A binder for N-terminal methionine N(alpha)-acetyltransferase NatE from Platyhelminthes faces a chemically mixed site. Charged side chains lie among aromatic rings and exposed loop backbone, and any polar group that gives up water on binding needs a new partner. All structures and binding effects described here are computed, not measured, and may be mistaken.

Target sequence: MLAVHSEQGGTVEHKGRSTNGSKIYKKIELGQLTPHNIKQFRLINQTVFPVTYTEKFYSDVLKNSKMCRLAYFNDIVVGAVSYRVENVVVKNVDLATDDNNGQANQTIKKCYIMTLGCLAPYRGYGVGTLMLKHVIKSCLKHGGIKSIYLHVHVGNEGAVAFYKRFGFEITGEVSDYYRRIHPQTAYVLERSLSATEARESDSESD

Starting sequence of the 71-residue minibinder: MSEEDYEQLKRHVNALVEILKEQGLNYDVTKMTFEEFLEFLDKYGHQQGGLAYIYTEEELREFFERYKAEQ

Modelled complex:
């Protein structure tokens, strides 16, 4: 189950405060996955998602660790995101005019978000926003990625609302997607990445 | 694996083949080796429940052997 998450997307994002009277300093940072912190990534996934991933999942994510980030609230790992880039064969009738349309089948790239989630006590602080913005920016910097997509359980209204705020739209459903979660239906949520957005992203170093 | 688990995985594999057929990709699992089946799930399994990552290799091998024998 690759795209189930429980990020609370309906809560207004709260910015950190830094005042002398405040006991709260909100430092939300992303860090790289390594062999030394993979156990934290595993613990987040086991806590946040109702699905148990096999060791193959963790091995594959570690092999492609540039497409994984741990999210820290202060010095504590409270969330994680994993994603991948895939090549998708597209029929000629589905192509606009991106590549001059001369070829029979074209390959386009899409980003698939496998997991994105945050521990419940740390939701509402912008952790999910930071992770999702990272994925979008990474895809724009990568170049040639046409869209980002994922699966979300139809009952997870908070996650659906969260992704919609970032330009994702429901583009489909898979009715028998989940193994032991009812209803078993997932939405397909997808966000296009435009050429204009890619040029603007090139002007920001990251 | 249990009979229930086998029947559910069978439905998921069959559904994945149909999803891909609608995309213009024709696959016949009964003509694959087990290694080809694993590669197939690695490439496409996320489109139907994340099949590459929610079953162990041993569970997938047990499924695959039975699935082919029933065809």
């Amino acid at each position: 189950m690759l795209a189930v998450h429980s990020e609370q997307g309906g809560t207004v994002e709260h910015k950190g405060r830094s005042t002398n009277g405040s006991k709260i300093y909100k430092k939300i940072e992303l860090g790289q996955l390594t062999p030394h912190n993979i156990k934290q990534f595993r613990l987040i996934n086991q806590t946040v998602f109702p699905v148990t991933y096999t060791e193959k999942f963790y091995s594959d994510v570690l092999k492609n660790s540039k497409m994984c980030r741990l999210a820290y609230f202060n010095d504590i790992v409270v969330g994680a995101v994993s994603y991948r880039v895939e090549n998708v064969v597209v029929k000629n009738v589905d192509l606009a005019t991106d590549d001059n349309n001369g070829q029979a089948n074209q390959t386009i790239k899409k980003c698939y978000i496998m997991t994105l989630g945050c521990l419940a006590p740390y939701r509402g602080y912008g952790v999910g926003t930071l992770m999702l913005k990272h994925v979008i920016k990474s895809c724009l910097k990568h170049g040639g990625i046409k869209s980002i997509y994922l699966h979300v359980h139809v009952g997870n209204e908070g996650a659906v609302a969260f992704y919609k705020r970032f330009g994702f739209e429901i583009t489909g459903e898979v009715s028998d997607y989940y193994r032991r979660i009812h209803p078993q239906t997932a939405y397909v949520l997808e966000r296009s990445l435009s050429a204009t957005e890619a040029r603007e992203s090139d002007s920001e170093s990251d | 694996m249990s009979e229930e688990d086998y029947e559910q995985l069978k439905r998921h594999v069959n559904a994945l083949v149909e999803i891909l057929k609608e995309q213009g990709l024709n696959y016949d699992v009964t003509k694959m080796t087990f290694e080809e089946f694993l590669e197939f799930l690695d490439k496409y399994g996320h489109q139907q429940g994340g099949l590459a990552y929610i079953y162990t290799e041993e569970e997938l091998r047990e499924f695959f052997e039975r699935y082919k024998a029933e065809q």

Each design is compared with the reference, the best binder so far, which is initially the starting sequence. Substitutions are always in the binder, and target residues are identified as such.

The first design changes glutamine 8 to phenylalanine and glutamine 48 to threonine. Gln8, in helix 1, lies against target Arg179 and hydrogen bonds to its backbone, while Gln48, in a loop, bonds to the backbone of target Asp176. The pair is disfavored by the calculation. Phe8 packs against target Tyr178 and Arg179, but Thr48 only grazes the target, so the new packing may not repay the lost hydrogen bonds.

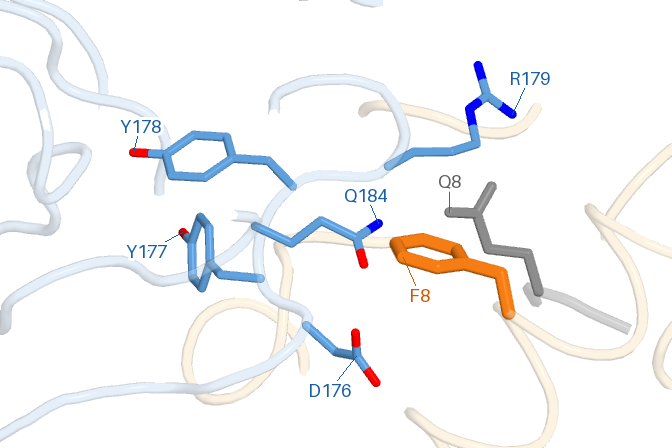
Glutamine 8 to phenylalanine near target Tyr178 and Arg179, with the old side chain gray, the new one orange and the target's residues blue. Dashes in these pictures mark polar contacts in a single prediction; the description keeps to bonds found in a majority of the models.

The second design changes histidine 46 to serine, glutamine 48 to tyrosine and glycine 50 to asparagine. His46, in helix 2, hydrogen bonds to target Arg84, Glu86 and Tyr149 and packs against target Tyr112. Gln48 bonds to target Asp176, and Gly50 brushes the target's N-terminus. Predicted affinity is essentially unchanged, and the reference stays. Ser46 retains the bonds to target Glu86 and Tyr149, while Tyr48 meets target Val174 and Asn50 meets target Met114, perhaps offsetting what is lost.

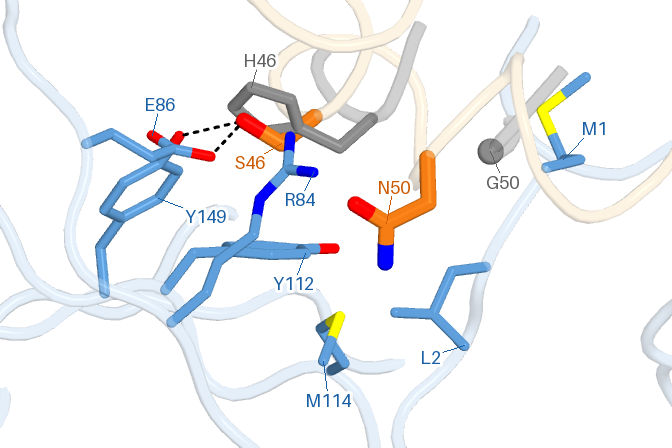
Histidine 46 to serine and glycine 50 to asparagine, with target Arg84, Glu86, Tyr112, Met114 and Tyr149.

The third design changes glutamine 8 to valine, glutamine 23 to lysine and glutamine 48 to aspartate. Gln8 and Gln48 make their backbone bonds, and Gln23 lies at the edge of target Lys91. This combination is strongly disfavored by the calculation, which finds no reliable binding arrangement. Repulsion is a possible cause, since Asp48 would approach target Asp176 and Lys23 would approach target Lys91.

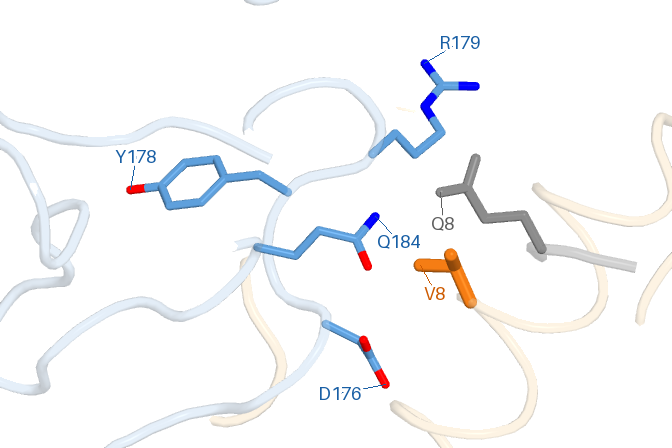
Glutamine 8 to valine, with target Asp176, Tyr178, Arg179 and Gln184.

The fourth design changes glutamine 48 to methionine, glycine 49 to methionine and isoleucine 54 to leucine. Beside the hydrogen-bonding Gln48, Gly49 lightly contacts target Met1 and Tyr177, and Ile54 skims the target loop around Val51. The variant is predicted to bind much more weakly. All the new side chains find packing partners, with Met49 against target Tyr177 to Arg179, but a backbone bond and the salt bridge from binder Asp5 to target Arg180 disappear. Replacing glycine may also strain the binder's loop.

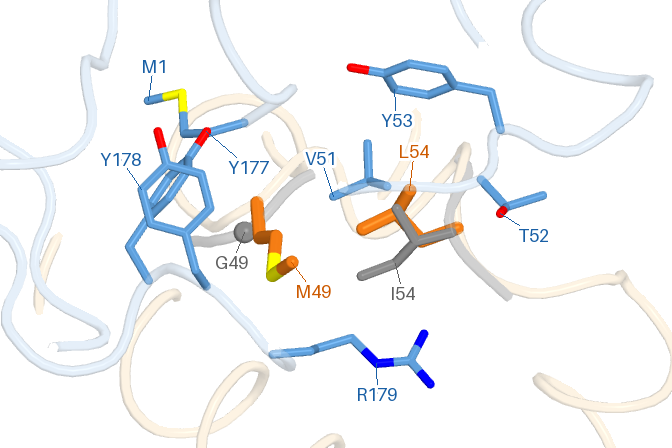
Isoleucine 54 to leucine and glycine 49 to methionine, with target Val51, Tyr53, Tyr177, Tyr178 and Arg179.

The fifth design changes aspartate 5 to asparagine, glycine 24 to valine and glutamine 47 to serine. Asp5 pairs with target Arg180, while Gly24 sits loosely by target Lys91 and Gln47 by target His151. Predicted affinity is far lower. Neutral Asn5 cannot form a salt bridge, Val24 and Ser47 remain peripheral, and the backbones of binder Lys43 and His46 lose hydrogen bonds to the target. Both the missing charge and a shift of helix 2 could contribute.

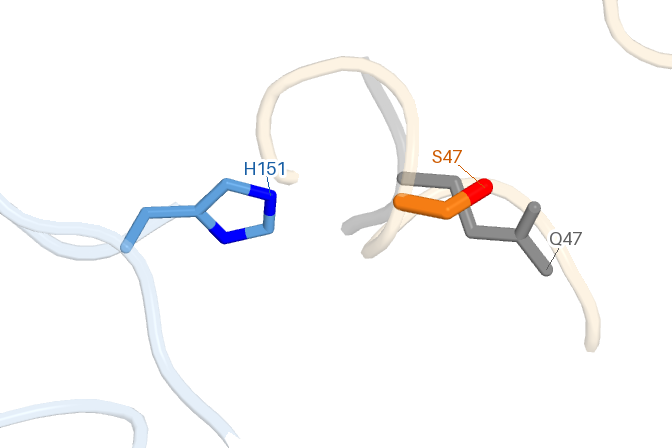
Glutamine 47 to serine beside target His151.

The sixth design changes histidine 12 to glutamate and isoleucine 54 to phenylalanine. His12 rests on target Asp176 and bonds to its backbone, whereas Ile54 makes only glancing contacts. The design underperforms badly in silico. Phe54 packs against target Leu2 and Val51 to Tyr53, but Glu12 loses the hydrogen bond. A carboxylate cannot donate to a backbone carbonyl, and it probably sits poorly beside target Asp176.

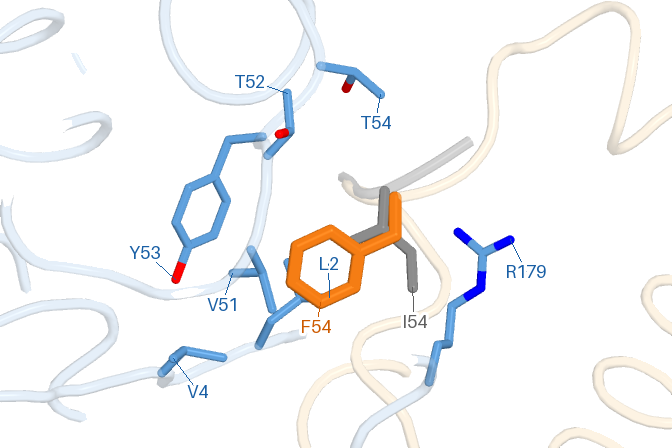
Isoleucine 54 to phenylalanine, with target Leu2, Val51, Thr52 and Tyr53.

The seventh design changes histidine 12 to glutamine and aspartate 42 to glutamate. His12 bonds to target Asp176, and Asp42, in helix 2, forms a salt bridge with target Lys56 near the like charge of target Asp60. This variant is predicted to bind much more tightly and becomes the reference, carrying both substitutions forward. Gln12 bonds to the backbone of both target Asp176 and Tyr177, while the longer Glu42 keeps the salt bridge and adds packing against target Lys56. Either or both could account for the gain.

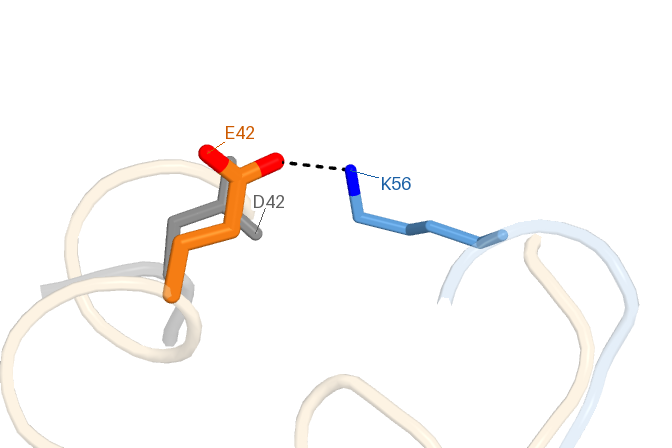
Aspartate 42 to glutamate beside target Lys56.

The eighth design changes arginine 11 to tryptophan, glutamate 22 to methionine and histidine 46 to lysine. Arg11 forms a salt bridge with target Asp176, Glu22 is marginally near target Lys91, and His46 holds its hydrogen-bond network. The set is computed to be highly unfavorable, with no dependable placement on the target. Tryptophan cannot supply the salt bridge, and Lys46 would bring positive charge near target Arg84, either of which might disrupt binding.

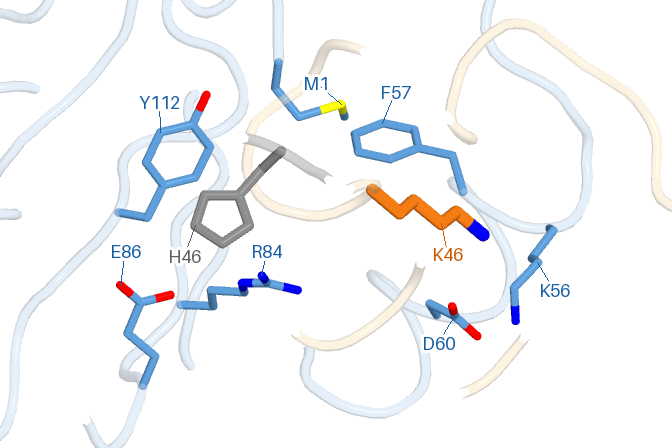
Histidine 46 to lysine, overlaid on the reference's pose, with target Arg84, Glu86 and Tyr112.

The ninth design changes glutamate 42 to glutamine, glycine 49 to methionine and alanine 52 to asparagine. Glu42 pairs with target Lys56, Gly49 grazes target Tyr177, and Ala52 lies loosely by target Thr54 and Lys56. The calculation strongly disfavors the result. Gln42 reduces the salt bridge to a hydrogen bond, Met49 again packs against target Tyr177 to Arg179, and Asn52 adds little. The lost charge and the replaced glycine are both plausible causes.

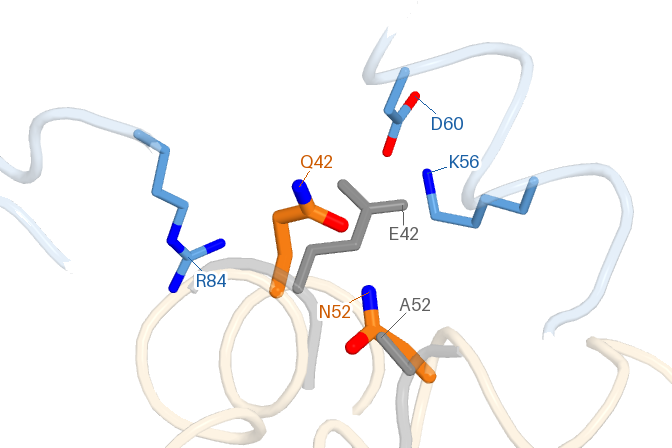
Glutamate 42 to glutamine and alanine 52 to asparagine, with target Lys56, Asp60 and Arg84.

The tenth design changes glutamine 8 to valine and isoleucine 54 to valine. In the current reference, Gln8 hydrogen bonds to target Asp176 and the backbone of target Tyr178, and Ile54 packs against target Tyr53. The variant performs about equally in silico and is not adopted. Val8 gives up those bonds, but Val54 adds packing on target Val51 and a backbone bond to target Arg179, which also pairs with binder Glu59. These changes may roughly cancel.

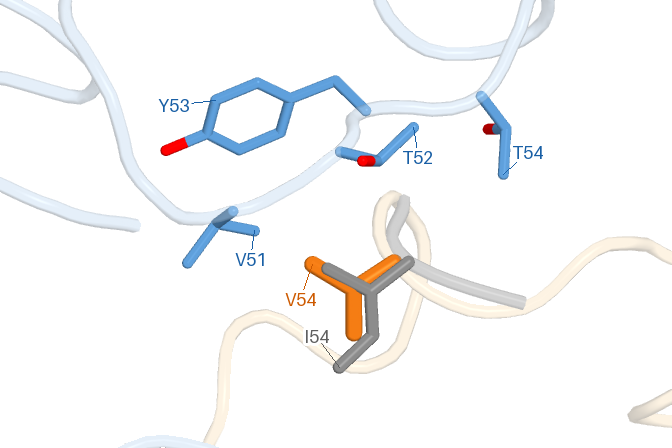
Isoleucine 54 to valine, with target Val51, Thr52, Tyr53 and Thr54.

The eleventh design changes lysine 21 to proline and tyrosine 53 to isoleucine. Lys21, in helix 1, has no persistent target contact. Binder Tyr53 packs against target Met1, Lys56, Phe57 and Asp60, and hydrogen bonds to target Asp60 and Thr54. Predicted affinity is much lower, and no convincing complex emerges. Isoleucine lacks both ring and hydroxyl, but proline may also break the helix, so the loss cannot be assigned to either alone.

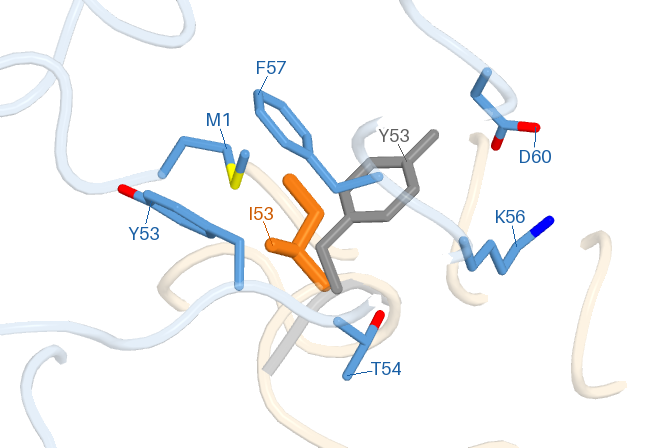
Tyrosine 53 to isoleucine, overlaid on the reference's pose, with target Met1, Thr54, Lys56, Phe57 and Asp60.

The twelfth design changes glutamine 8 to phenylalanine, glutamine 47 to leucine and isoleucine 54 to valine. Gln8 bonds to target Asp176 and Tyr178, Gln47 skirts target His151, Val174 and Tyr177, and Ile54 rests on target Tyr53. The design outperforms the reference in silico and replaces it, with all three substitutions retained. Phe8 packs against target Asp176, Tyr178, Arg179 and Gln184, Leu47 reaches target Tyr149, and Val54 keeps the existing contact. The added packing probably helps. Phe8 also appears in the disfavored first design, but there it accompanies Thr48 and lacks Gln12 and Glu42, so context may matter.

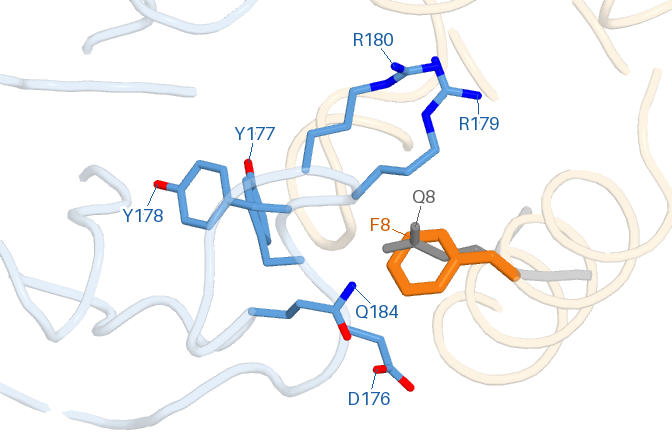
Glutamine 8 to phenylalanine, with target Asp176, Tyr178, Arg179 and Gln184.

The thirteenth design changes phenylalanine 8 to glutamate, histidine 46 to glycine and glycine 49 to leucine. Phe8 covers the target loop around Tyr178, His46 bonds to target Arg84, Glu86 and Tyr149, and Gly49 just reaches target Tyr177. The combination is computed to be very unfavorable, and its position on the target is unresolved. Likely reasons include an acid near target Asp176, the loss of side-chain bonds at position 46 and crowding at position 49.

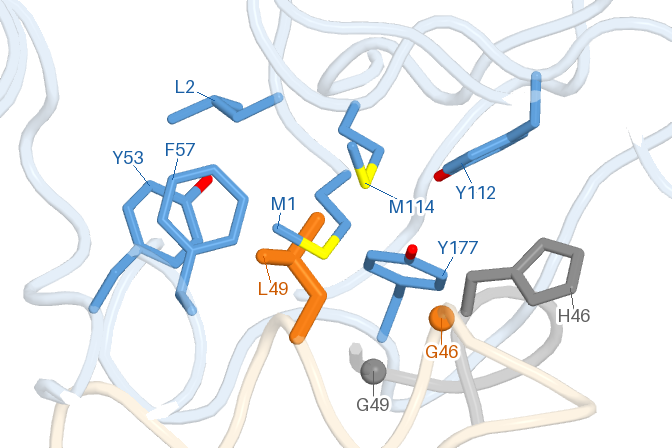
Histidine 46 to glycine and glycine 49 to leucine, overlaid on the reference's pose, with target Tyr112, Met114 and Tyr177.

The fourteenth design changes isoleucine 19 to glutamate, glutamate 22 to isoleucine and leucine 47 to isoleucine. Ile19 grazes target Val174, Glu22 has no lasting contact, and Leu47 packs against target Tyr149. Predicted affinity hardly moves, so the reference stands. Glu19 makes no stable contact, Ile22 gains a backbone bond to target Lys91, and Ile47 loses the packing on target Tyr149, which suggests that this packing is dispensable or compensated.

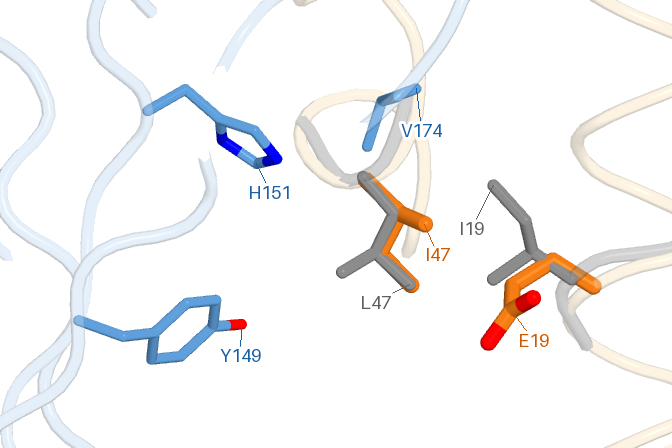
Leucine 47 to isoleucine and isoleucine 19 to glutamate, with target Tyr149, His151 and Val174.

The fifteenth design changes phenylalanine 8 to methionine and glutamine 48 to tyrosine. Phe8 lies across target Asp176, Tyr178, Arg179 and Gln184, and Gln48 now bonds to the backbone of target Ser175. The variant is predicted to bind far more weakly. Met8 loses target Tyr178, and Tyr48 trades the hydrogen bond for packing on target Val174 and Asp176. Because Tyr48 is tolerated in the second design, the missing ring at position 8 is a reasonable suspect, though its effect is not isolated.

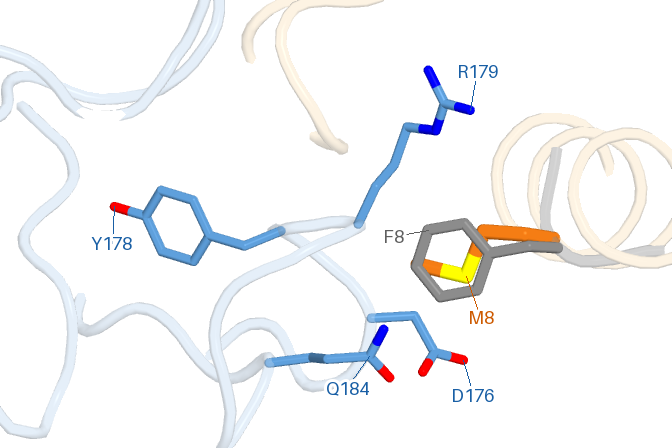
Phenylalanine 8 to methionine, with target Asp176, Tyr178, Arg179 and Gln184.

The twelfth design is the best overall, combining Phe8, Gln12, Glu42, Leu47 and Val54. Its interface is modelled with confidence, and its predicted affinity is far higher than that of the starting binder.

Final sequence: MSEEDYEFLKRQVNALVEILKEQGLNYDVTKMTFEEFLEFLEKYGHLQGGLAYVYTEEELREFFERYKAEQ

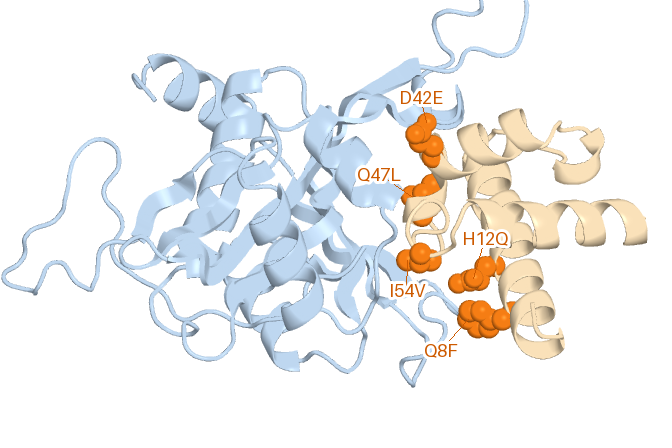
The final complex, with the target pale blue, the binder pale orange and the side chains that differ from the start as orange spheres.

Against this target, the predictions favor a binder whose helix 1 engages the target loop from Asp176 to Arg179, with an aromatic ring at position 8, a neutral hydrogen-bond donor such as glutamine at 12, and salt bridges from Asp5 and Arg11. In helix 2, they favor glutamate at 42 for target Lys56, and histidine at 46 for target Arg84, Glu86 and Tyr149, although serine is tolerated there in one combination. The following loop fares best with Gln48 bonding to target backbone, glycine at 49, and Tyr53 against target Phe57 and Asp60. Positions 47 and 54 appear more permissive and accept modest aliphatic side chains.

The calculations disfavor designs that place acids near target Asp176, add bulk at position 49, remove the charges that form salt bridges, or put proline in helix 1. Since every design combines substitutions, these preferences are inferences, but together they favor adding packing while preserving the central polar contacts.